We start with a minibinder of 63 residues, folded into three helices and set against CoA pyrophosphatase from Alkalicoccobacillus.

Here is the target: MKDINRIQTILENHTPSNHHHAAVMLPLMYDEHNNLSLLFQVRSTTLRSQPGEICFPGGRMDKEDISPEYTAVRELCEELGVTAQDVSVLSALEPRMSPRRGAVYPFVCHLLHPEKLSPNQDEVSSIFTIPLDFLLENKHHEYQSALRLSFAEDFPVKQIANSAAYTNQSFTRTEYVFQYKEHTVWGLTAQILVDFIDILKKNSV

And here is the starting design: MSIRERLAEFLRLYLKKNPKTTLSDFMIDAYEYIQEHGPDSTEEEVQEFMLLALEIYDAWKNR

Folding the sequences together gives this model.
């Protein structure tokens, strides 16, 4: 008989596909005016995915990565030309689900030696920083996006549970936009940024 | 795995990782998943997949 211990061993060795997971790093550093700031990058226009968009350092988990935190550090180092010794991970944020990237695990770090930054031009077009005080003192913009679900007239609505409650429904979502100088931060990056700023505000009296 | 199976797996993980999600956010992200990972889906298939998303959300909400 195949026993439960063999099944347990098989299940313990099963690893979900890493293409369902990504990690990003929110790097804190002091800028040239000694202001504590958050680092962003502009993606290279030669990348297949999201060319020219503003994002945090990060990427997909490789099969060899032992954790999402390891992924976030590895990708930051590759993209910004620093080593793991230059990165002090402070905390994890709540993961977000992205249709494009699967589970996205955000982390916050302190970049100990910002003078060592050497962005990899194959992946990063440029970098910039936004002071935390600006982010805390200035409200982002909010917009609504909508999805309207509409079924064809011959769709078997009565045969499908709960479908009548949702026929011709409009689903709305708040989209966040941060504007800083010439930079527009939106999408998933803005959502993660809102999460971070909200945590700081809730603990700031 | 079929797009239907992949969507179901994504949505169940979604609810596990985002238990405070709204129905609206969940449904919008379900639709965006289908557009990204099943771009050849017919309108009828997309409608079926969106009803699957509703079923998954309702089952999770009433657990």
């Amino acid at each position: 008989m195949k026993d439960i211990n063999r099944i347990q061993t098989i299940l313990e060795n099963h690893t979900p596909s890493n293409h369902h997971h990504a990690a990003v790093m929110l790097p804190l550093m002091y800028d040239e005016h000694n202001n504590l700031s958050l680092l962003f990058q502009v993606r290279s226009t030669t990348l297949r995915s999201q060319p020219g968009e503003i994002c945090f350092p990060g990427g997909r988990m490789d099969k060899e990565d032992i954790s999402p935190e390891y992924t976030a550090v590895r990708e930051l180092c590759e993209e910004l030309g620093v080593t793991a010794q230059d990165v002090s991970v402070l905390s994890a944020l709540e993961p977000r689900m992205s249709p494009r990237r699967g589970a996205v695990y955000p982390f916050v770090c302190h970049l100990l030696h910002p003078e060592k930054l050497s962005p990899n031009q194959d992946e990063v077009s440029s970098i910039f920083t936004i002071p935390l005080d600006f982010l805390l003192e200035n409200k982002h913009h909010e917009y609504q996006s909508a999805l309207r679900l509409s079924f064809a007239e011959d769709f078997p609505v009565k045969q499908i549970a709960n479908s009548a409650a949702y026929t011709n429904q409009s689903f709305t979502r708040t989209e966040y936009v941060f504007q800083y100088k010439e930079h527009t931060v939106w999408g998933l990056t803005a959502q993660i940024l809102v999460d971070f700023i909200d945590i700081l505000k809730k603990n700031s009296v | 795995m079929s797009i239907r199976e992949r969507l179901a797996e994504f949505l169940r993980l979604y609810l596990k990782k985002n238990p405070k999600t709204t129905l609206s956010d969940f449904m919008i992200d379900a639709y965006e998943y289908i557009q990204e990972h099943g771009p050849d889906s017919t309108e009828e298939e997309v409608q079926e997949f969106m009803l699957l998303a509703l079923e998954i959300y309702d089952a999770w909400k009433n657990r």

Binder helix 1 gathers F10, L13, Y14 and K17 around M97, in a loop of the target. Helix 2 runs from the target's strand residues L147 and F171 to R173 across to P99 and R100 in that same loop. Helix 3 meets a largely aromatic surface that includes target F151, F155 and Y166.

Every structure and every effect on binding here is computed, and none is measured. Each step is compared with the best design so far, which I call the baseline.

We begin with Y14Q, in helix 1, where the tyrosine rests against target M97. The predicted direction for binding is downward, and we keep the tyrosine. The variant cannot be placed on the target with confidence, so we have no new contacts to read. A flexible, polar glutamine is probably a poor substitute for a broad ring beside methionine.

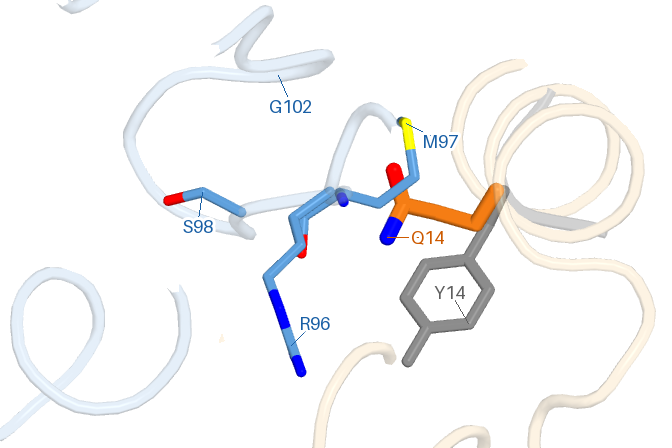
Y14Q is laid onto the earlier design's pose, with the old side chain gray, the new one orange, and target R96, M97, S98 and G102 blue. Here and below, any dashes link polar atoms that lie close in one sampled model; the description keeps to bonds found in a majority of the models.

The next step pairs E32V with L51I. In helix 2, E32 touches target P99 and forms a salt bridge with R173; in helix 3, L51 lies against target F151 and F155. Introduced together, these changes leave predicted affinity about the same, and the baseline stays. V32 keeps P99 but gives up the bridge, and I51 keeps only F151. The lost contacts may matter little, though a pair can hide opposing effects.

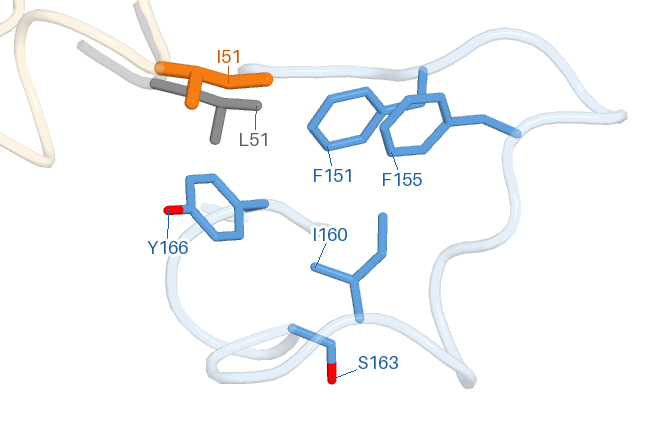
L51I is shown among target F151, F155, I160, S163 and Y166.

Now take N18E, in the loop after helix 1, where the asparagine only grazes target P95, R96 and M97. Here's the takeaway: predicted binding improves greatly, and this becomes the baseline. E18 settles against R96 and M97, making a salt bridge to the arginine and a hydrogen bond to the M97 backbone. Binder E9 also gains a hydrogen bond to target S17. Glutamate's extra reach and negative charge likely turn a near miss into a specific pairing.

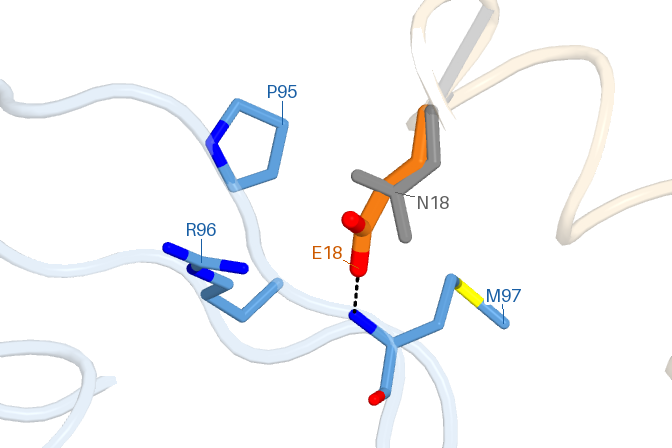
N18E is shown beside target P95, R96 and M97.

In helix 2, S24G removes a small side chain that sits against target F171 and T172. After this change, the modelled affinity is higher, and we carry G24 forward. The glycine hardly meets either residue. Glycine usually costs a helix some stability, so the likely compensation is room: the helix may fit against the target's strand more easily with nothing in between.

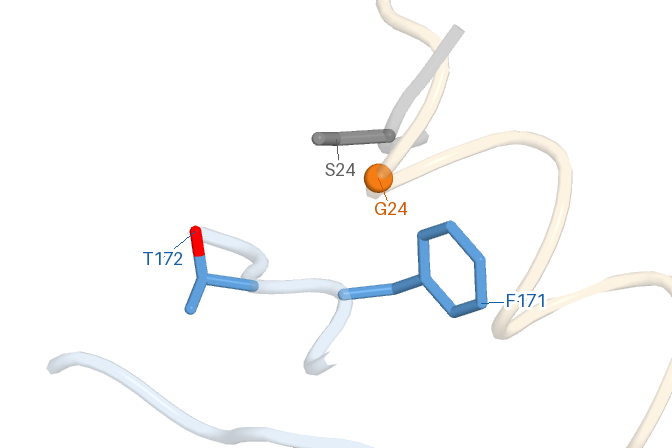
S24G is shown facing target F171 and T172.

Next come E18L and L54F together. E18 holds the salt bridge to target R96 and the bond to the M97 backbone, while L54, in helix 3, touches target Y166 and F171. With both in place, the binder is predicted to fall far short of the baseline, so neither stays. L18 still touches R96 and M97 but makes neither polar link, F54 touches only Y166, and binder K17 loses target P95. I suspect the missing carboxylate, but this step cannot separate the two changes.

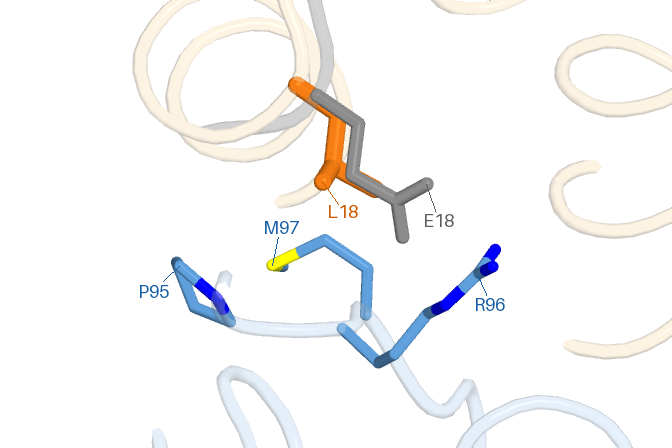
E18L is shown with target P95, R96 and M97.

E18F alters that loop position alone, putting a ring where glutamate pairs with target R96. Our calculations indicate that it strongly disfavors complex formation, and E18 stays. The phenylalanine lies against P95, R96 and M97, without the bridge or the hydrogen bond. Binder K17 loses target P95 and M97, although binder L23 gains target Y166. Nonpolar contact apparently cannot replace what glutamate does here.

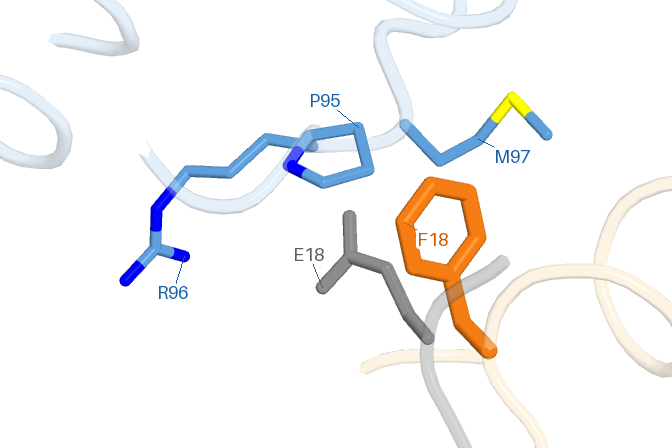
E18F is shown next to target P95, R96 and M97.

Back in helix 2, we combine M27I and D29W. M27 leans on target F171, and D29 touches target P99 while pairing with R173. In summary, predicted binding heads sharply downward, and we drop both. No reliable pose emerges. Tryptophan may be too bulky for the space, or branched isoleucine may sit badly in the helix, and we cannot tell which matters.

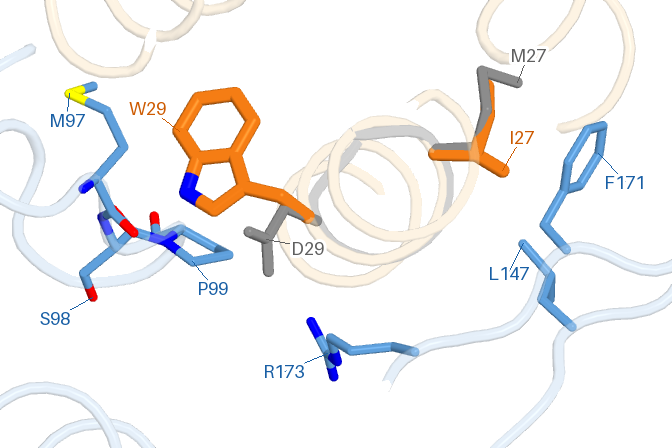
D29W and M27I are overlaid on the earlier pose, near target M97, P99, L147, F171 and R173.

E32G strips away the helix 2 side chain that touches target P99 and bridges to R173. Introduced into the binder, it gives a computed affinity that is essentially conserved, and the baseline stays. G32 only brushes P99. Since valine also gave up this bridge without evident cost, the pairing probably adds little, as is common for charges exposed to water.

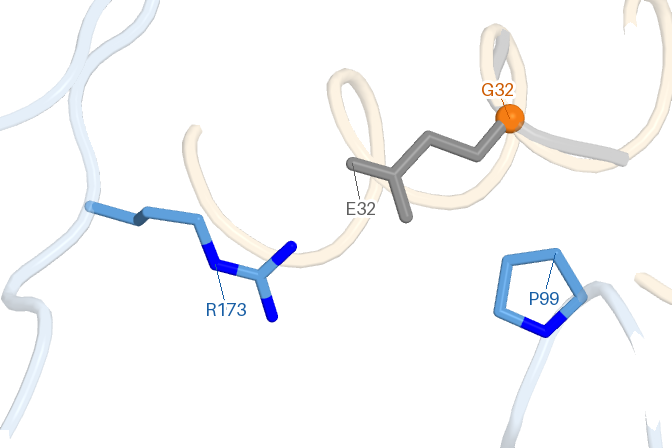
E32G is shown with target P99 and R173.

With Y14L, we replace the helix 1 ring on target M97 with an aliphatic side chain. The takeaway is that predicted binding deteriorates badly, so Y14 remains. The variant has no trustworthy placement on the target. Both glutamine and leucine fall short, which suggests that greasiness alone is insufficient and that tyrosine's size or shape matters, perhaps for the binder's own fold as well.

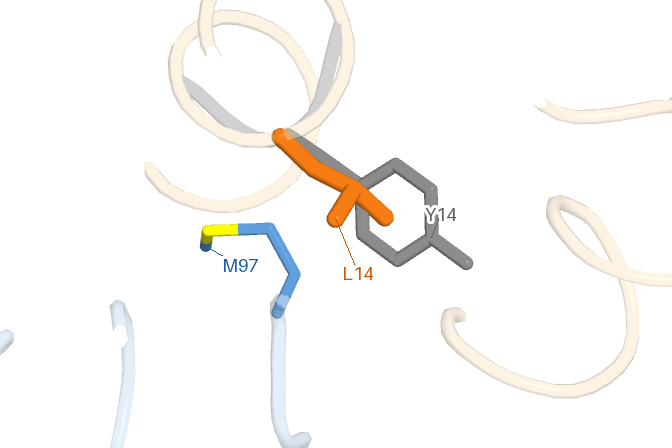
Y14L is laid onto the earlier pose beside target M97.

G24R puts a long, charged side chain where glycine scarcely touches target F171 and T172. After this change, the expected affinity is far lower, and we keep glycine. The bound arrangement is too uncertain to interpret. Still, glycine ranks above serine and far above arginine, which fits the idea that helix 2 passes close to the strand here.

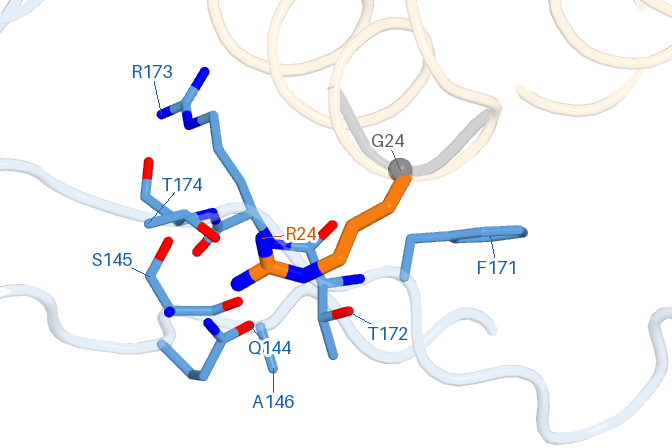
G24R is overlaid on the earlier pose, near target Q144 to A146 and F171 to T174.

Now consider K17I with D29M. K17, in helix 1, touches target P95 and M97 and hydrogen bonds to Y105; D29, in helix 2, touches target P99 and bridges to R173. With these in place, the binder is predicted to outperform the baseline, and both are carried forward. I17 contacts P95, M97 and now A103, while M29 contacts M97 and P99. Both polar links go, as does the packing of binder E9 and F10 on target H19 and of binder E18 on M97. A more hydrophobic enclosure around M97 plausibly outweighs those losses, but the credit belongs to the pair.

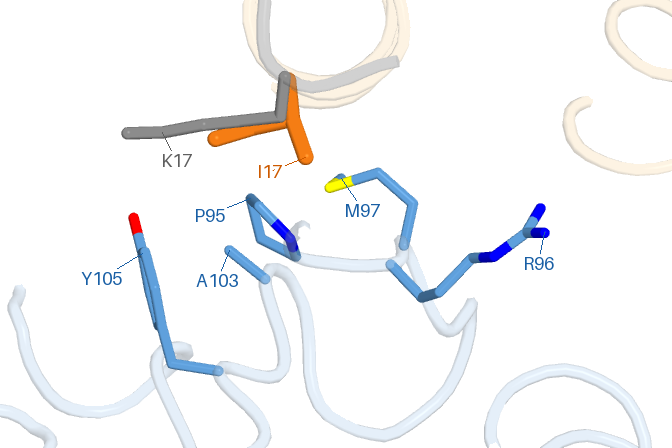
K17I is shown among target P95, R96, M97, A103 and Y105.

I17D then places a short acid where isoleucine meets target P95, M97 and A103. The calculations indicate that this weighs heavily against complex formation, so I17 stays. We get no dependable pose. A likely explanation is that a carboxylate must shed water to enter this nonpolar patch and gets little in return, whereas the original lysine could at least offer a long hydrocarbon stem.

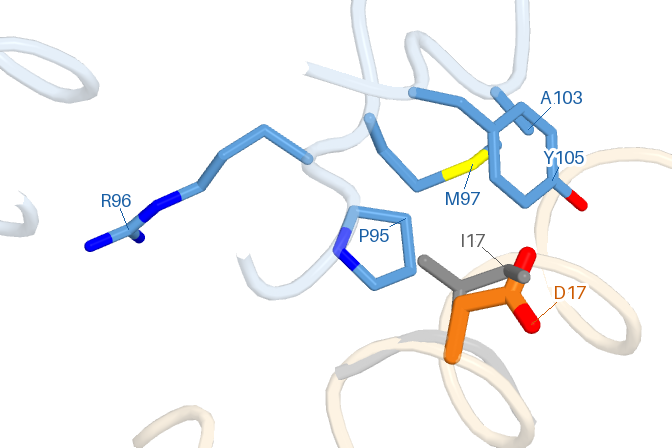
I17D is laid onto the earlier pose, near target P95, M97, A103 and Y105.

E18A trims the loop glutamate, which bridges to target R96 and bonds to the M97 backbone, down to a methyl group. The predicted direction for binding is downward, and the baseline stands. A18 makes no consistent contact with the target. Because alanine adds no bulk, this points to the glutamate's own interactions as valuable, beyond any crowding that leucine or phenylalanine may cause.

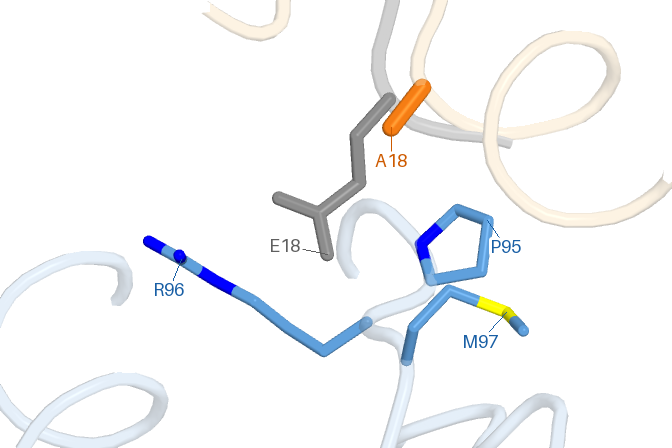
E18A is shown alongside target P95, R96 and M97.

E32Y brings an aromatic ring to the helix 2 position that touches target P99 and pairs with R173. Once introduced, it gives much the same modelled affinity, and we stay with E32. Y32 hydrogen bonds to target S145 and E175. Meanwhile binder D25 takes up a bridge to R173, and binder I28 gains target S145 and A146. These contacts bring no net advantage, so position 32 appears broadly tolerant.

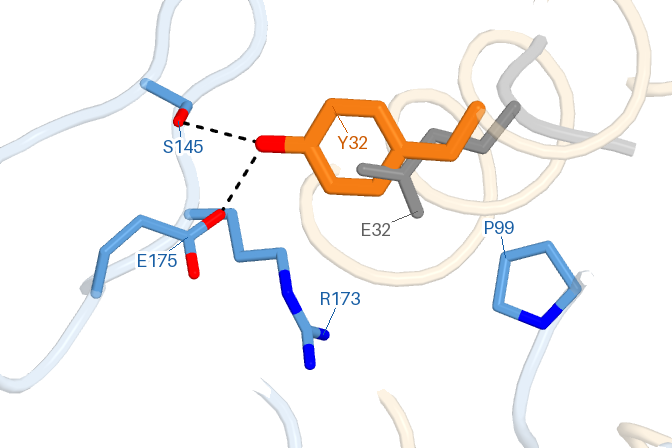
E32Y is shown with target P99, S145, R173 and E175.

Over in helix 3, L51H swaps the leucine on target F151 and F155 for a more polar ring. The takeaway here is that predicted binding holds steady, and L51 is retained. H51 keeps F151 and trades F155 for I160. Leucine, isoleucine and histidine all reach F151, which may be enough at this position.

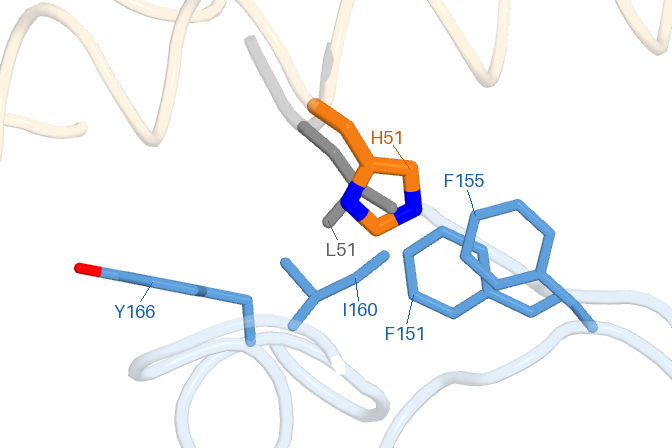
L51H is shown among target F151, F155, I160 and Y166.

L23V and M29I put two beta-branched residues into helix 2, where L23 touches target F171 and M29 touches target M97 and P99. After these changes, the computed affinity is about the same, and the baseline is unchanged. V23 and I29 keep the same partners, suggesting that these sites accept some variation in hydrophobic shape.

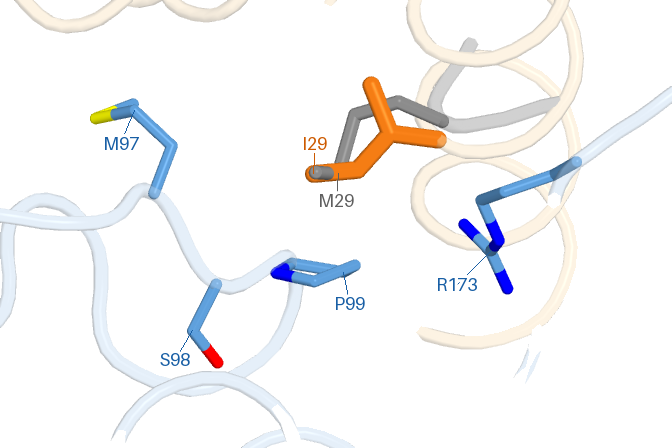
M29I is shown near target M97, S98, P99 and R173.

Also in helix 2, we pair M27F with H37Y. M27 rests on target F171, and H37 hydrogen bonds to the backbone of target P99. With the two in place, the binder is predicted to underperform the baseline, and neither is kept. F27 adds target L149 to F171, and Y37 keeps the hydrogen bond while also pressing against P99. Binder E32 loses its touch on P99, but the contacts do not really explain the decline.

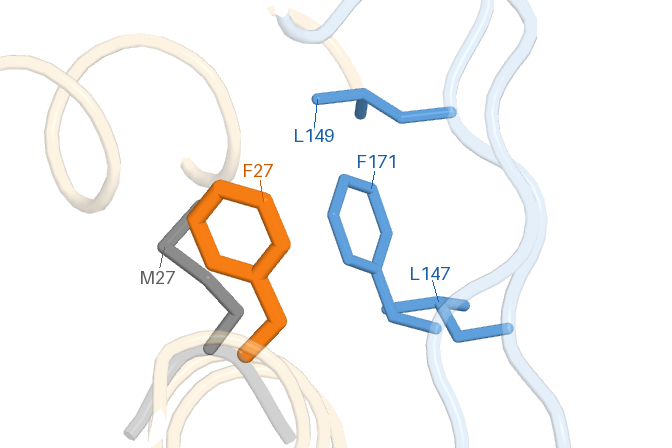
M27F is shown with target L147, L149 and F171.

The best design of the series carries K17I, N18E, S24G and D29M. It ranks far above the start in predicted binding, and its interface is modelled with confidence.

Here is its sequence: MSIRERLAEFLRLYLKIEPKTTLGDFMIMAYEYIQEHGPDSTEEEVQEFMLLALEIYDAWKNR

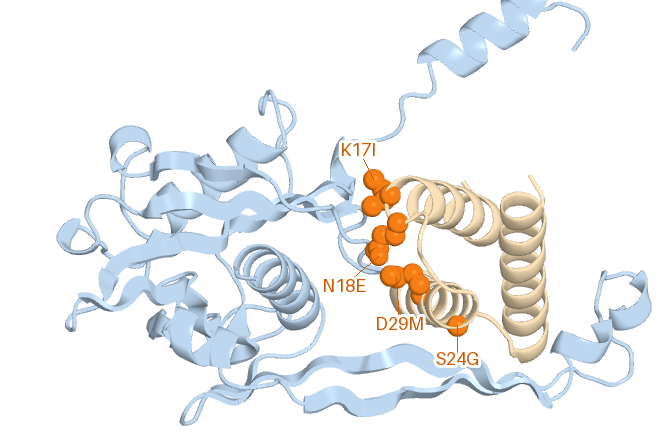
The whole final complex is shown with the target pale blue, the binder pale orange, and the side chains that differ from the start as orange spheres.

So what does this target want from a binder? Above all, the predictions favor a close fit around its loop from P95 to P99. On the binder, that means tyrosine at 14 against target M97, glutamate at 18 to engage target R96 and the neighboring backbone, and hydrophobic side chains at 17 and 29, whose benefit we see only as a pair. At binder position 24, facing target F171 and T172, they favor glycine. Methionine is the cautious choice at binder position 27, since both variants that replace it rank lower, though each carries a second change.

Binder positions 32 and 51 look permissive, and valine at 23 with isoleucine at 29 is tolerated. What the predictions advise against is trading the ring at 14 for glutamine or leucine, putting an acid at 17, making 18 nonpolar, or filling the space at 24 with a long, charged side chain.